# Designing a minibinder against an enamine/imine deaminase

A histidine sits on a helix in the middle of this site, with acidic residues to one side and a hydrophobic patch to the other. The target is an enamine/imine deaminase from Candidatus Lokiarchaeota, possibly a single domain of it, and the binder was a 93-residue minibinder. All structures, and all judgments of whether binding rose, fell or held, were computed rather than measured.

Target sequence: MVKEIISTSNAPKALGPYSQAVKIDKSLYISGQIAIDPKTGDIPEGIEAQTHQIFSNIKAILDSVGFSLSDVVSCDVYMKNLKDFPLMNKIYAEIFDPFCNKSGYPSRATVEVSNIPKGALLEIKTIAIKK

Starting binder: GVEFSYKVKGSKLYPTFKVGDKTYNFVFNLNGAKKIKPKLDDKDSDGNKIRIIIHIYKAKTKDKDYDKFRVFILLYYKGELYMYNFPVEIKKQ

Each round edited the baseline, the best design up to that point.

## Round 1

All told, the variant with Y to R at position 57 and F to G at position 72 was predicted to bind no differently, so the baseline stayed. Binder R57 replaced a hydrogen bond to target E48 with a salt bridge, while G72 gave up the ring's packing against target E48, A49, H52 and I91. New contacts from binder H55 and R70 may have compensated.

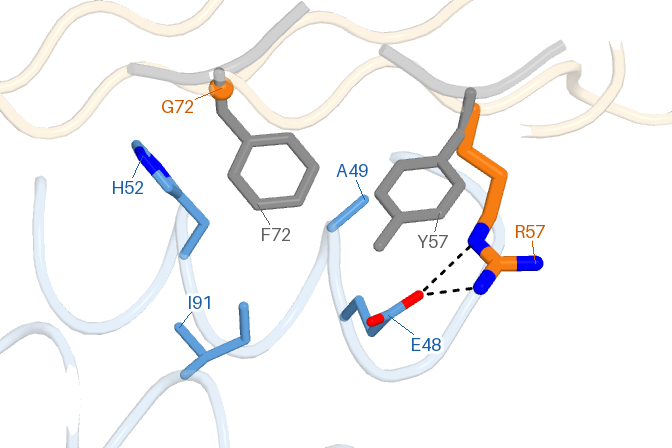
F72G and Y57R near target E48, A49, H52 and I91, with old side chains gray, new ones orange and target residues blue. These views use one predicted model apiece and draw its polar contacts as dashes; some don't hold up in repeat predictions, and the text doesn't count them.

## Round 2

With R to W at position 70 and M to I at position 83, the predicted verdict was improvement, and both were carried forward. Binder R70 had only grazed the target, whereas W70 lay against target P44 and hydrogen-bonded to E45. Binder I83 kept target S56 and K59 but lost H52 and F55. The large ring plausibly helped, though neither edit was tested alone.

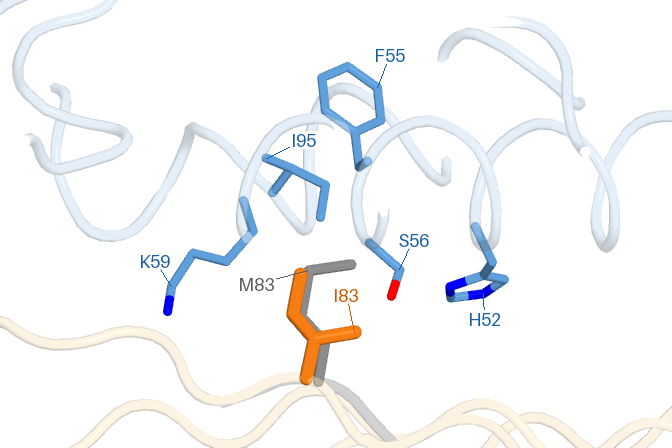
M83I beside target H52, F55, S56, K59 and I95.

## Round 3

The binder bearing K to R at position 35 and N to T at position 85 was predicted to engage less tightly, and was dropped. Binder R35 kept the salt bridge to target E48, but T85 lost the hydrogen bond to target S56. Binder Y57 also lost its bond to target E48, so the cause was unclear.

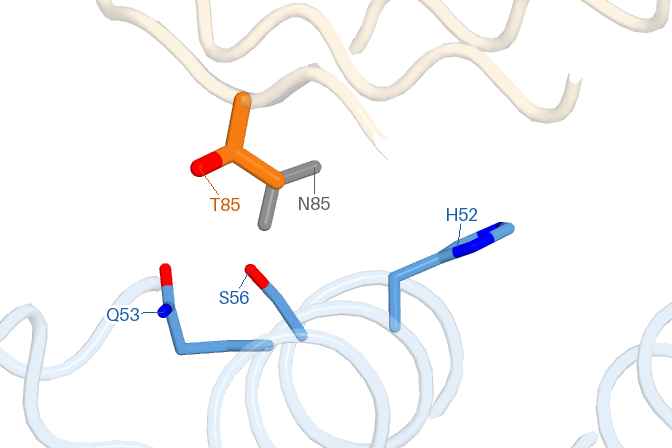
N85T beside target H52, Q53 and S56.

## Round 4

The predicted effect of K to T at position 37 and L to F at position 74 was a large reduction, and neither was kept. Binder T37 lost the salt bridge to target E48. Binder F74 added target I91 to leucine's contacts with H52, E94 and I95. A wholly nonpolar ring may have suited this partly polar spot poorly.

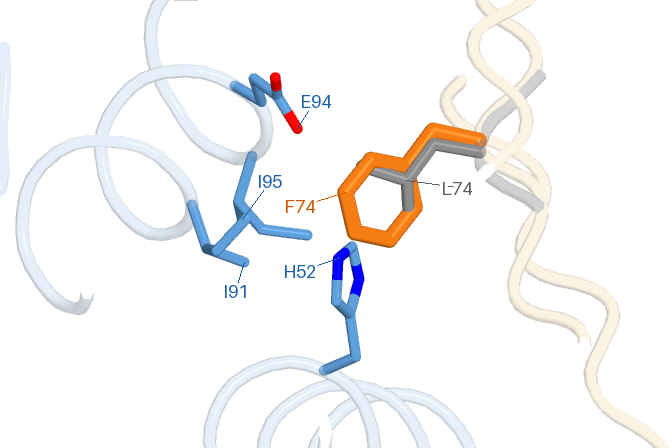
L74F beside target H52, I91, E94 and I95.

## Round 5

Once Y to V at position 57 and F to Y at position 72 were in, predicted affinity was far lower, and both were discarded. Binder Y57 had covered target E48, A49 and H52, while the short valine made no steady contact, a likely cost. Binder Y72 retained target A49 and H52 but lost Q53.

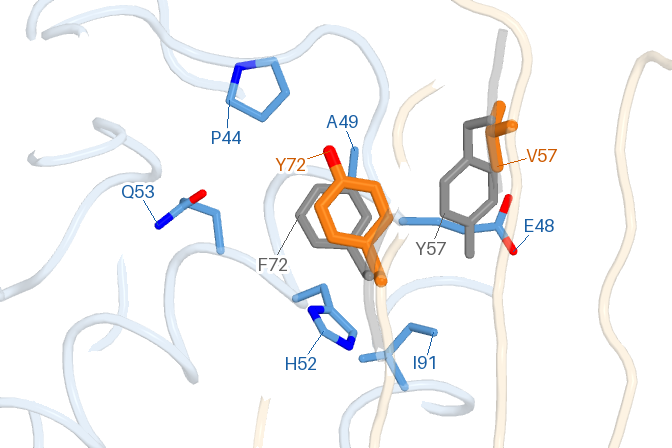
F72Y and Y57V amid target P44, E48, A49, H52, Q53 and I91.

## Round 6

Given K to R at positions 35 and 60 and I to V at position 83, the modelled hold loosened greatly, so the baseline stood. Both binder arginines reproduced the lysines' contacts, with target E48 and E45 respectively. Binder V83 touched target K59 but no longer S56, and L81 left target L69, suggesting poorer packing along that strand.

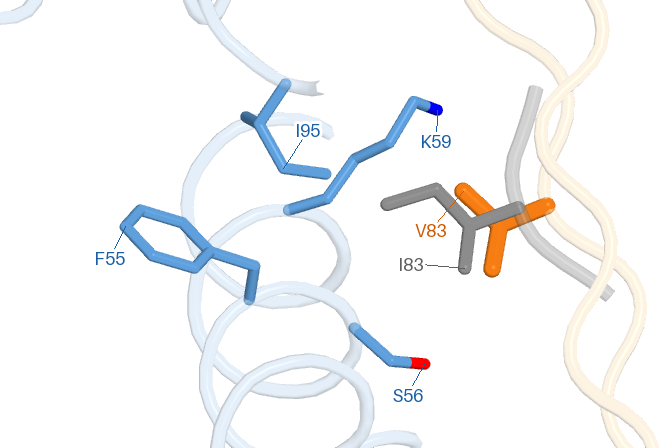
I83V beside target F55, S56, K59 and I95.

## Round 7

The variant with H to F at position 55, F to Y at position 72 and N to T at position 85 was predicted to bind far more weakly, and was dropped. Binder Y72 and T85 preserved the earlier contacts. Binder F55 still met target H52 but could not hydrogen-bond to it, and binder K37 and Y57 lost their bonds to target E48. Those polar losses were the likeliest explanation.

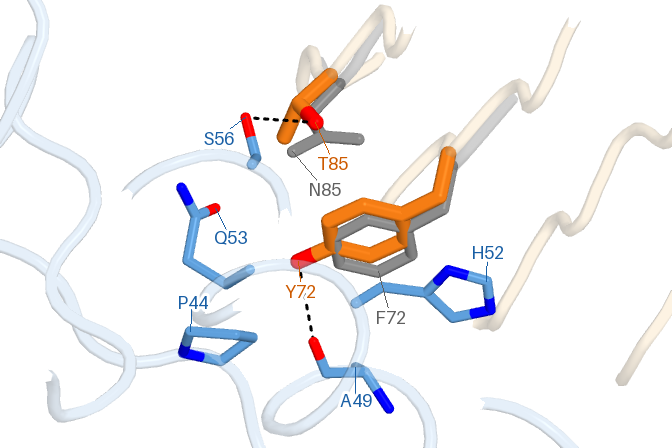
F72Y and N85T near target P44, A49, H52, Q53 and S56.

## Round 8

With N to T at position 85 and P to T at position 87, the computed verdict was improvement, and both joined the baseline. Binder T85 kept the hydrogen bond to target S56 and added a backbone bond to target K39, while binder W70 spread onto target D37 and D42. Position 87 made no steady contact either way. Since T85 had appeared in weaker variants, removing proline may have mattered, perhaps by letting the strand settle.

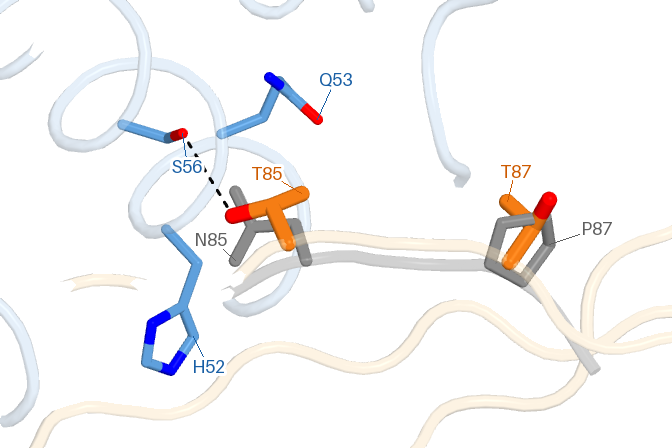
N85T and P87T near target H52, Q53 and S56.

## Round 9

The binder bearing E to T at position 3, W to R at position 70 and T to N at position 85 was predicted to engage less tightly, and was set aside. Binder R70 formed a salt bridge to target D37 but lost the packing against D42, apparently a poor trade. Binder N85 moved its hydrogen bond from target S56 to Q53. Position 3 stayed out of contact.

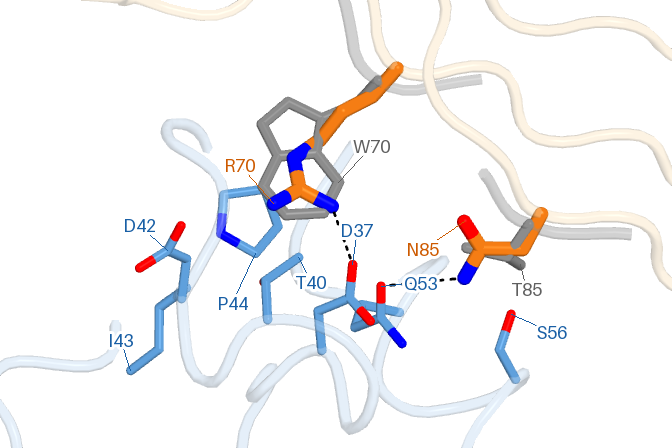
W70R and T85N near target D37, D42, P44, Q53 and S56.

## Round 10

The predicted effect of K to E at position 37 and T to S at position 61 was neutral, leaving the baseline unchanged. Binder E37 lost the salt bridge to target E48, now a like charge, but paired with target K90. With both charges nearby, either sign could apparently find a partner. Position 61 made no steady contact.

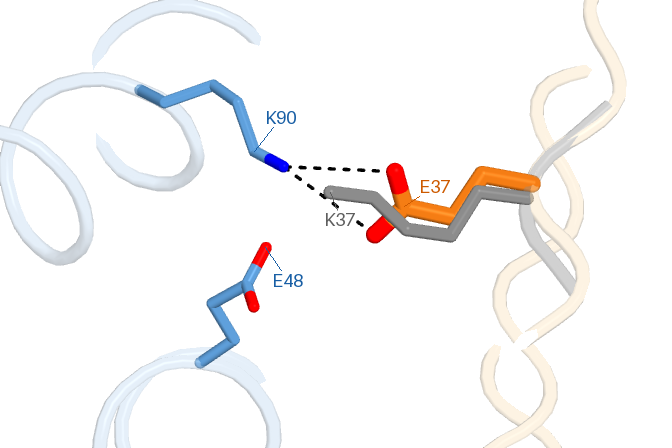
K37E beside target E48 and K90.

## Round 11

Once N to P at position 31, K to P at position 64 and L to Y at position 74 were in, predicted affinity was unchanged, and none was kept. Neither proline made steady contact. Binder Y74 hydrogen-bonded to target H52 but lost leucine's packing against E94, and binder K37 lost its bridge to target E48. Gains and losses may have cancelled.

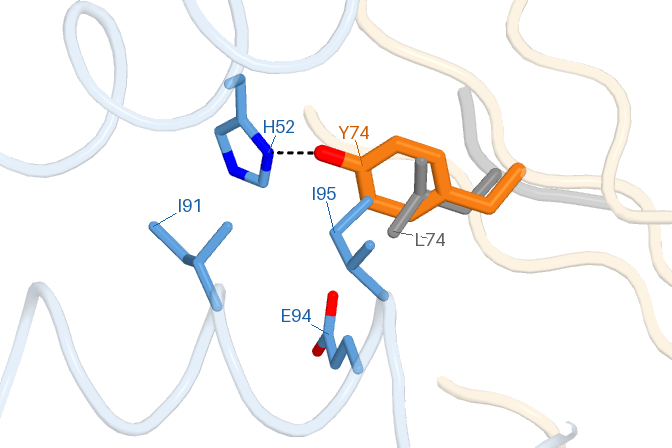
L74Y beside target H52, I91, E94 and I95.

## Round 12

Given K to E at position 37, F to Y at position 72 and Y to F at position 76, the modelled grip held, as did the baseline. Binder E37 again paired with target K90, Y72 added a hydrogen bond to target Q53, and F76 still rested on target P98. This suggested that Y72 alone had not caused the losses in rounds 5 and 7.

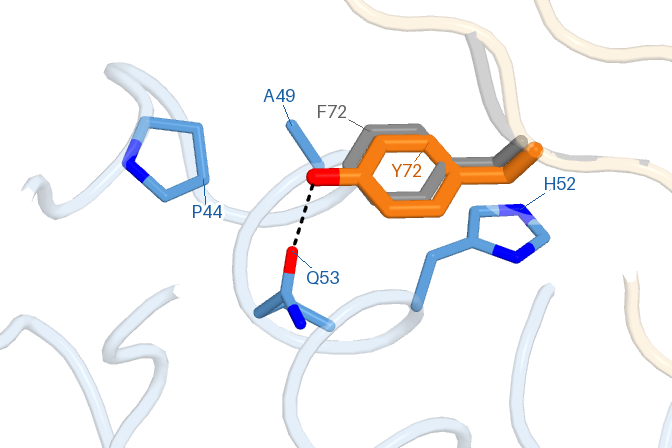
F72Y beside target P44, A49, H52 and Q53.

## Round 13

All told, the variant with K to E at position 35, Y to E at position 57 and F to Y at position 72 was predicted to bind no differently, and was not adopted. Binder E35 lost its bridge to target E48. Binder E57 gave up tyrosine's packing but, unlike valine, hydrogen-bonded to the backbone of target G46. Binder Y72 again bonded to target Q53, and H55 moved against target E48 and A49, perhaps compensating.

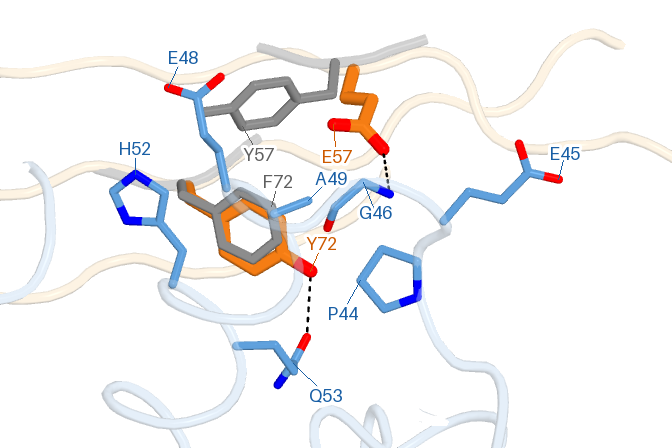
F72Y and Y57E near target G46, E48, A49, H52 and Q53.

## Round 14

With A to G at position 59, T to S at position 61 and L to Y at position 74, the predicted verdict was improvement, and all were carried forward. Binder Y74 and Y57 hydrogen-bonded to target H52, while binder H55 and K37 bonded to target E94. Binder G59 only brushed target E45, as alanine had, and S61 made no steady contact. Y74 and S61 had each appeared in neutral rounds, so glycine's flexibility or the combination may have helped.

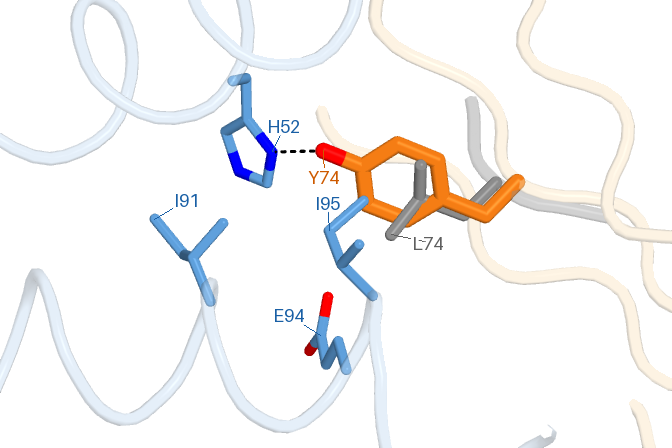
L74Y amid target H52, I91, E94 and I95.

## Round 15

The binder bearing K to E at position 62 and Y to F at position 74 was predicted to engage far less tightly, and was dropped. Binder E62 turned a salt bridge with target D42 into a like-charge encounter. Binder F74 gained packing against target I91 and E94 but lost the hydrogen bond to H52. Either could have been responsible, though F74 had also accompanied round 4's large loss.

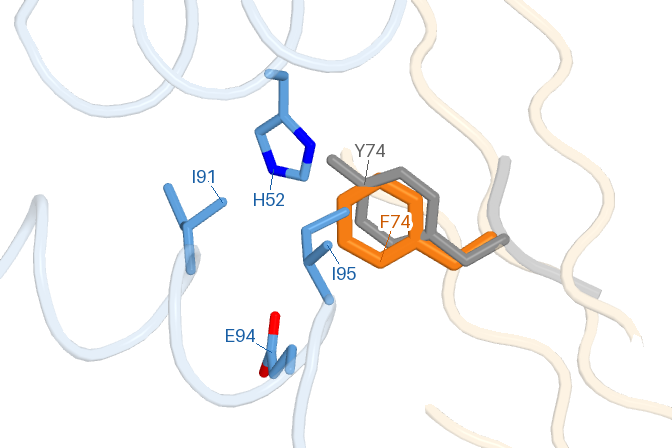
Y74F beside target H52, I91, E94 and I95.

## Round 16

The predicted effect of K to L at position 37, K to H at position 60 and Y to H at position 74 was neutral, so the baseline stayed. Binder L37 lost its bridge to target E94, and H60 only skimmed target E45. Binder H74 hydrogen-bonded to target H52 and E94 while touching I95, suggesting that another polar ring could serve here.

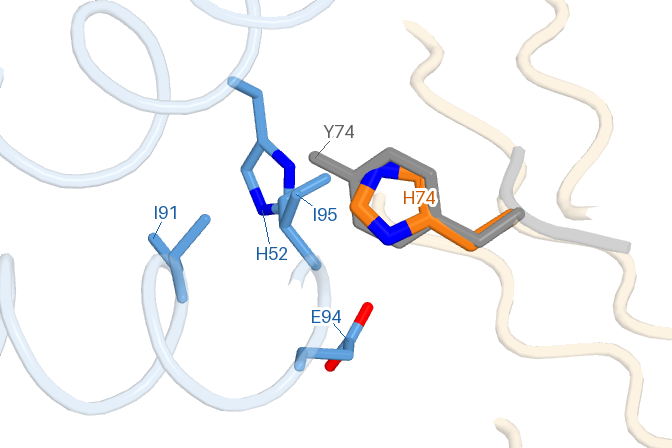
Y74H beside target H52, I91, E94 and I95.

## Round 17

Once K to E at position 68, F to I at position 72 and Y to L at position 76 were in, predicted affinity was far lower, and all were discarded. Binder E68 faced the like charge of target D42, its former partner. Binder I72 kept only target H52, and L76 still met target P98. Since round 1 had tolerated losing the ring at position 72, repulsion was the likelier cause.

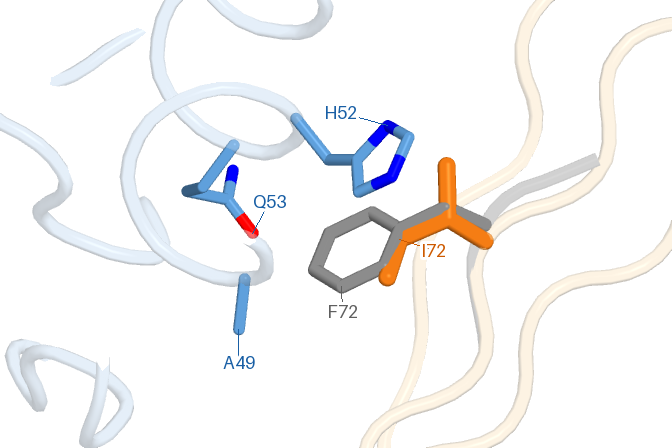
F72I beside target A49, H52 and Q53.

## Round 18

Given G to A at position 59 and W to F at position 70, the modelled hold loosened, and neither was kept. Binder W70 had covered target D37, D42, I43 and P44, while the smaller F70 reached only P44. Binder A59 still just brushed target E45, but K62 lost its bridge to target D42. Reduced coverage of this loop plausibly contributed.

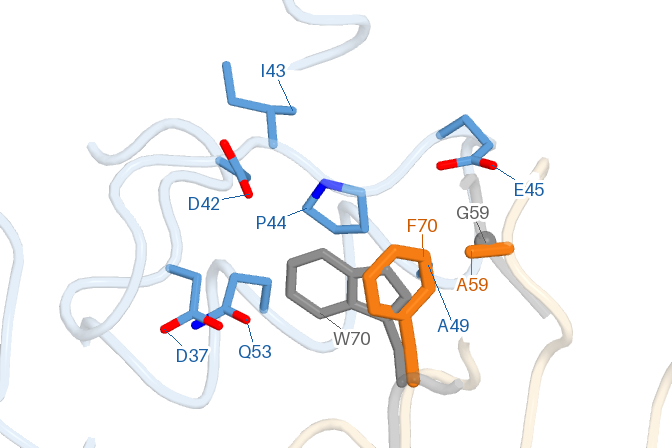
W70F and G59A near target D37, D42, I43, P44 and E45.

## What this target wants

The best design came from round 14 and was predicted to bind far better than the start, with a confidently modelled interface. It carried the edits from rounds 2, 8 and 14.

Final binder: GVEFSYKVKGSKLYPTFKVGDKTYNFVFNLNGAKKIKPKLDDKDSDGNKIRIIIHIYKGKSKDKDYDKFWVFIYLYYKGELYIYTFTVEIKKQ

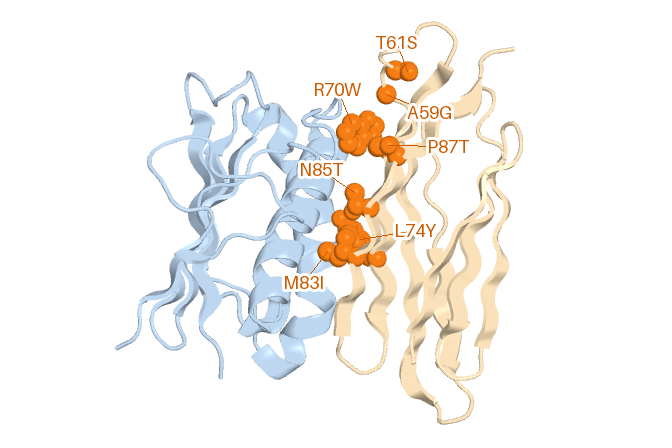
The final complex, with the target pale blue, the binder pale orange and side chains that differ from the start as orange spheres.

Around target H52, the predictions favored rings that could both pack and hydrogen-bond: binder H55, Y57, and Y or H at position 74, alongside F or Y at 72. Over the target's acidic loop, they favored a broad tryptophan at binder position 70, with lysines at 62 and 68 facing target D42.

Toward the hydrophobic patch, the favored design placed binder Y76 on target P98 and L81 against target L69, I95 and F99. Binder I83 met target S56 and K59, and T85 hydrogen-bonded to target S56. Binder G59 and T87 may have helped indirectly, while position 37 tolerated either charge.

Because edits came in groups, individual blame remained an inference. The predictions argued against acidic side chains facing target D42, phenylalanine at binder positions 55 or 74, valine at 57 or 83, and phenylalanine or arginine in place of binder W70.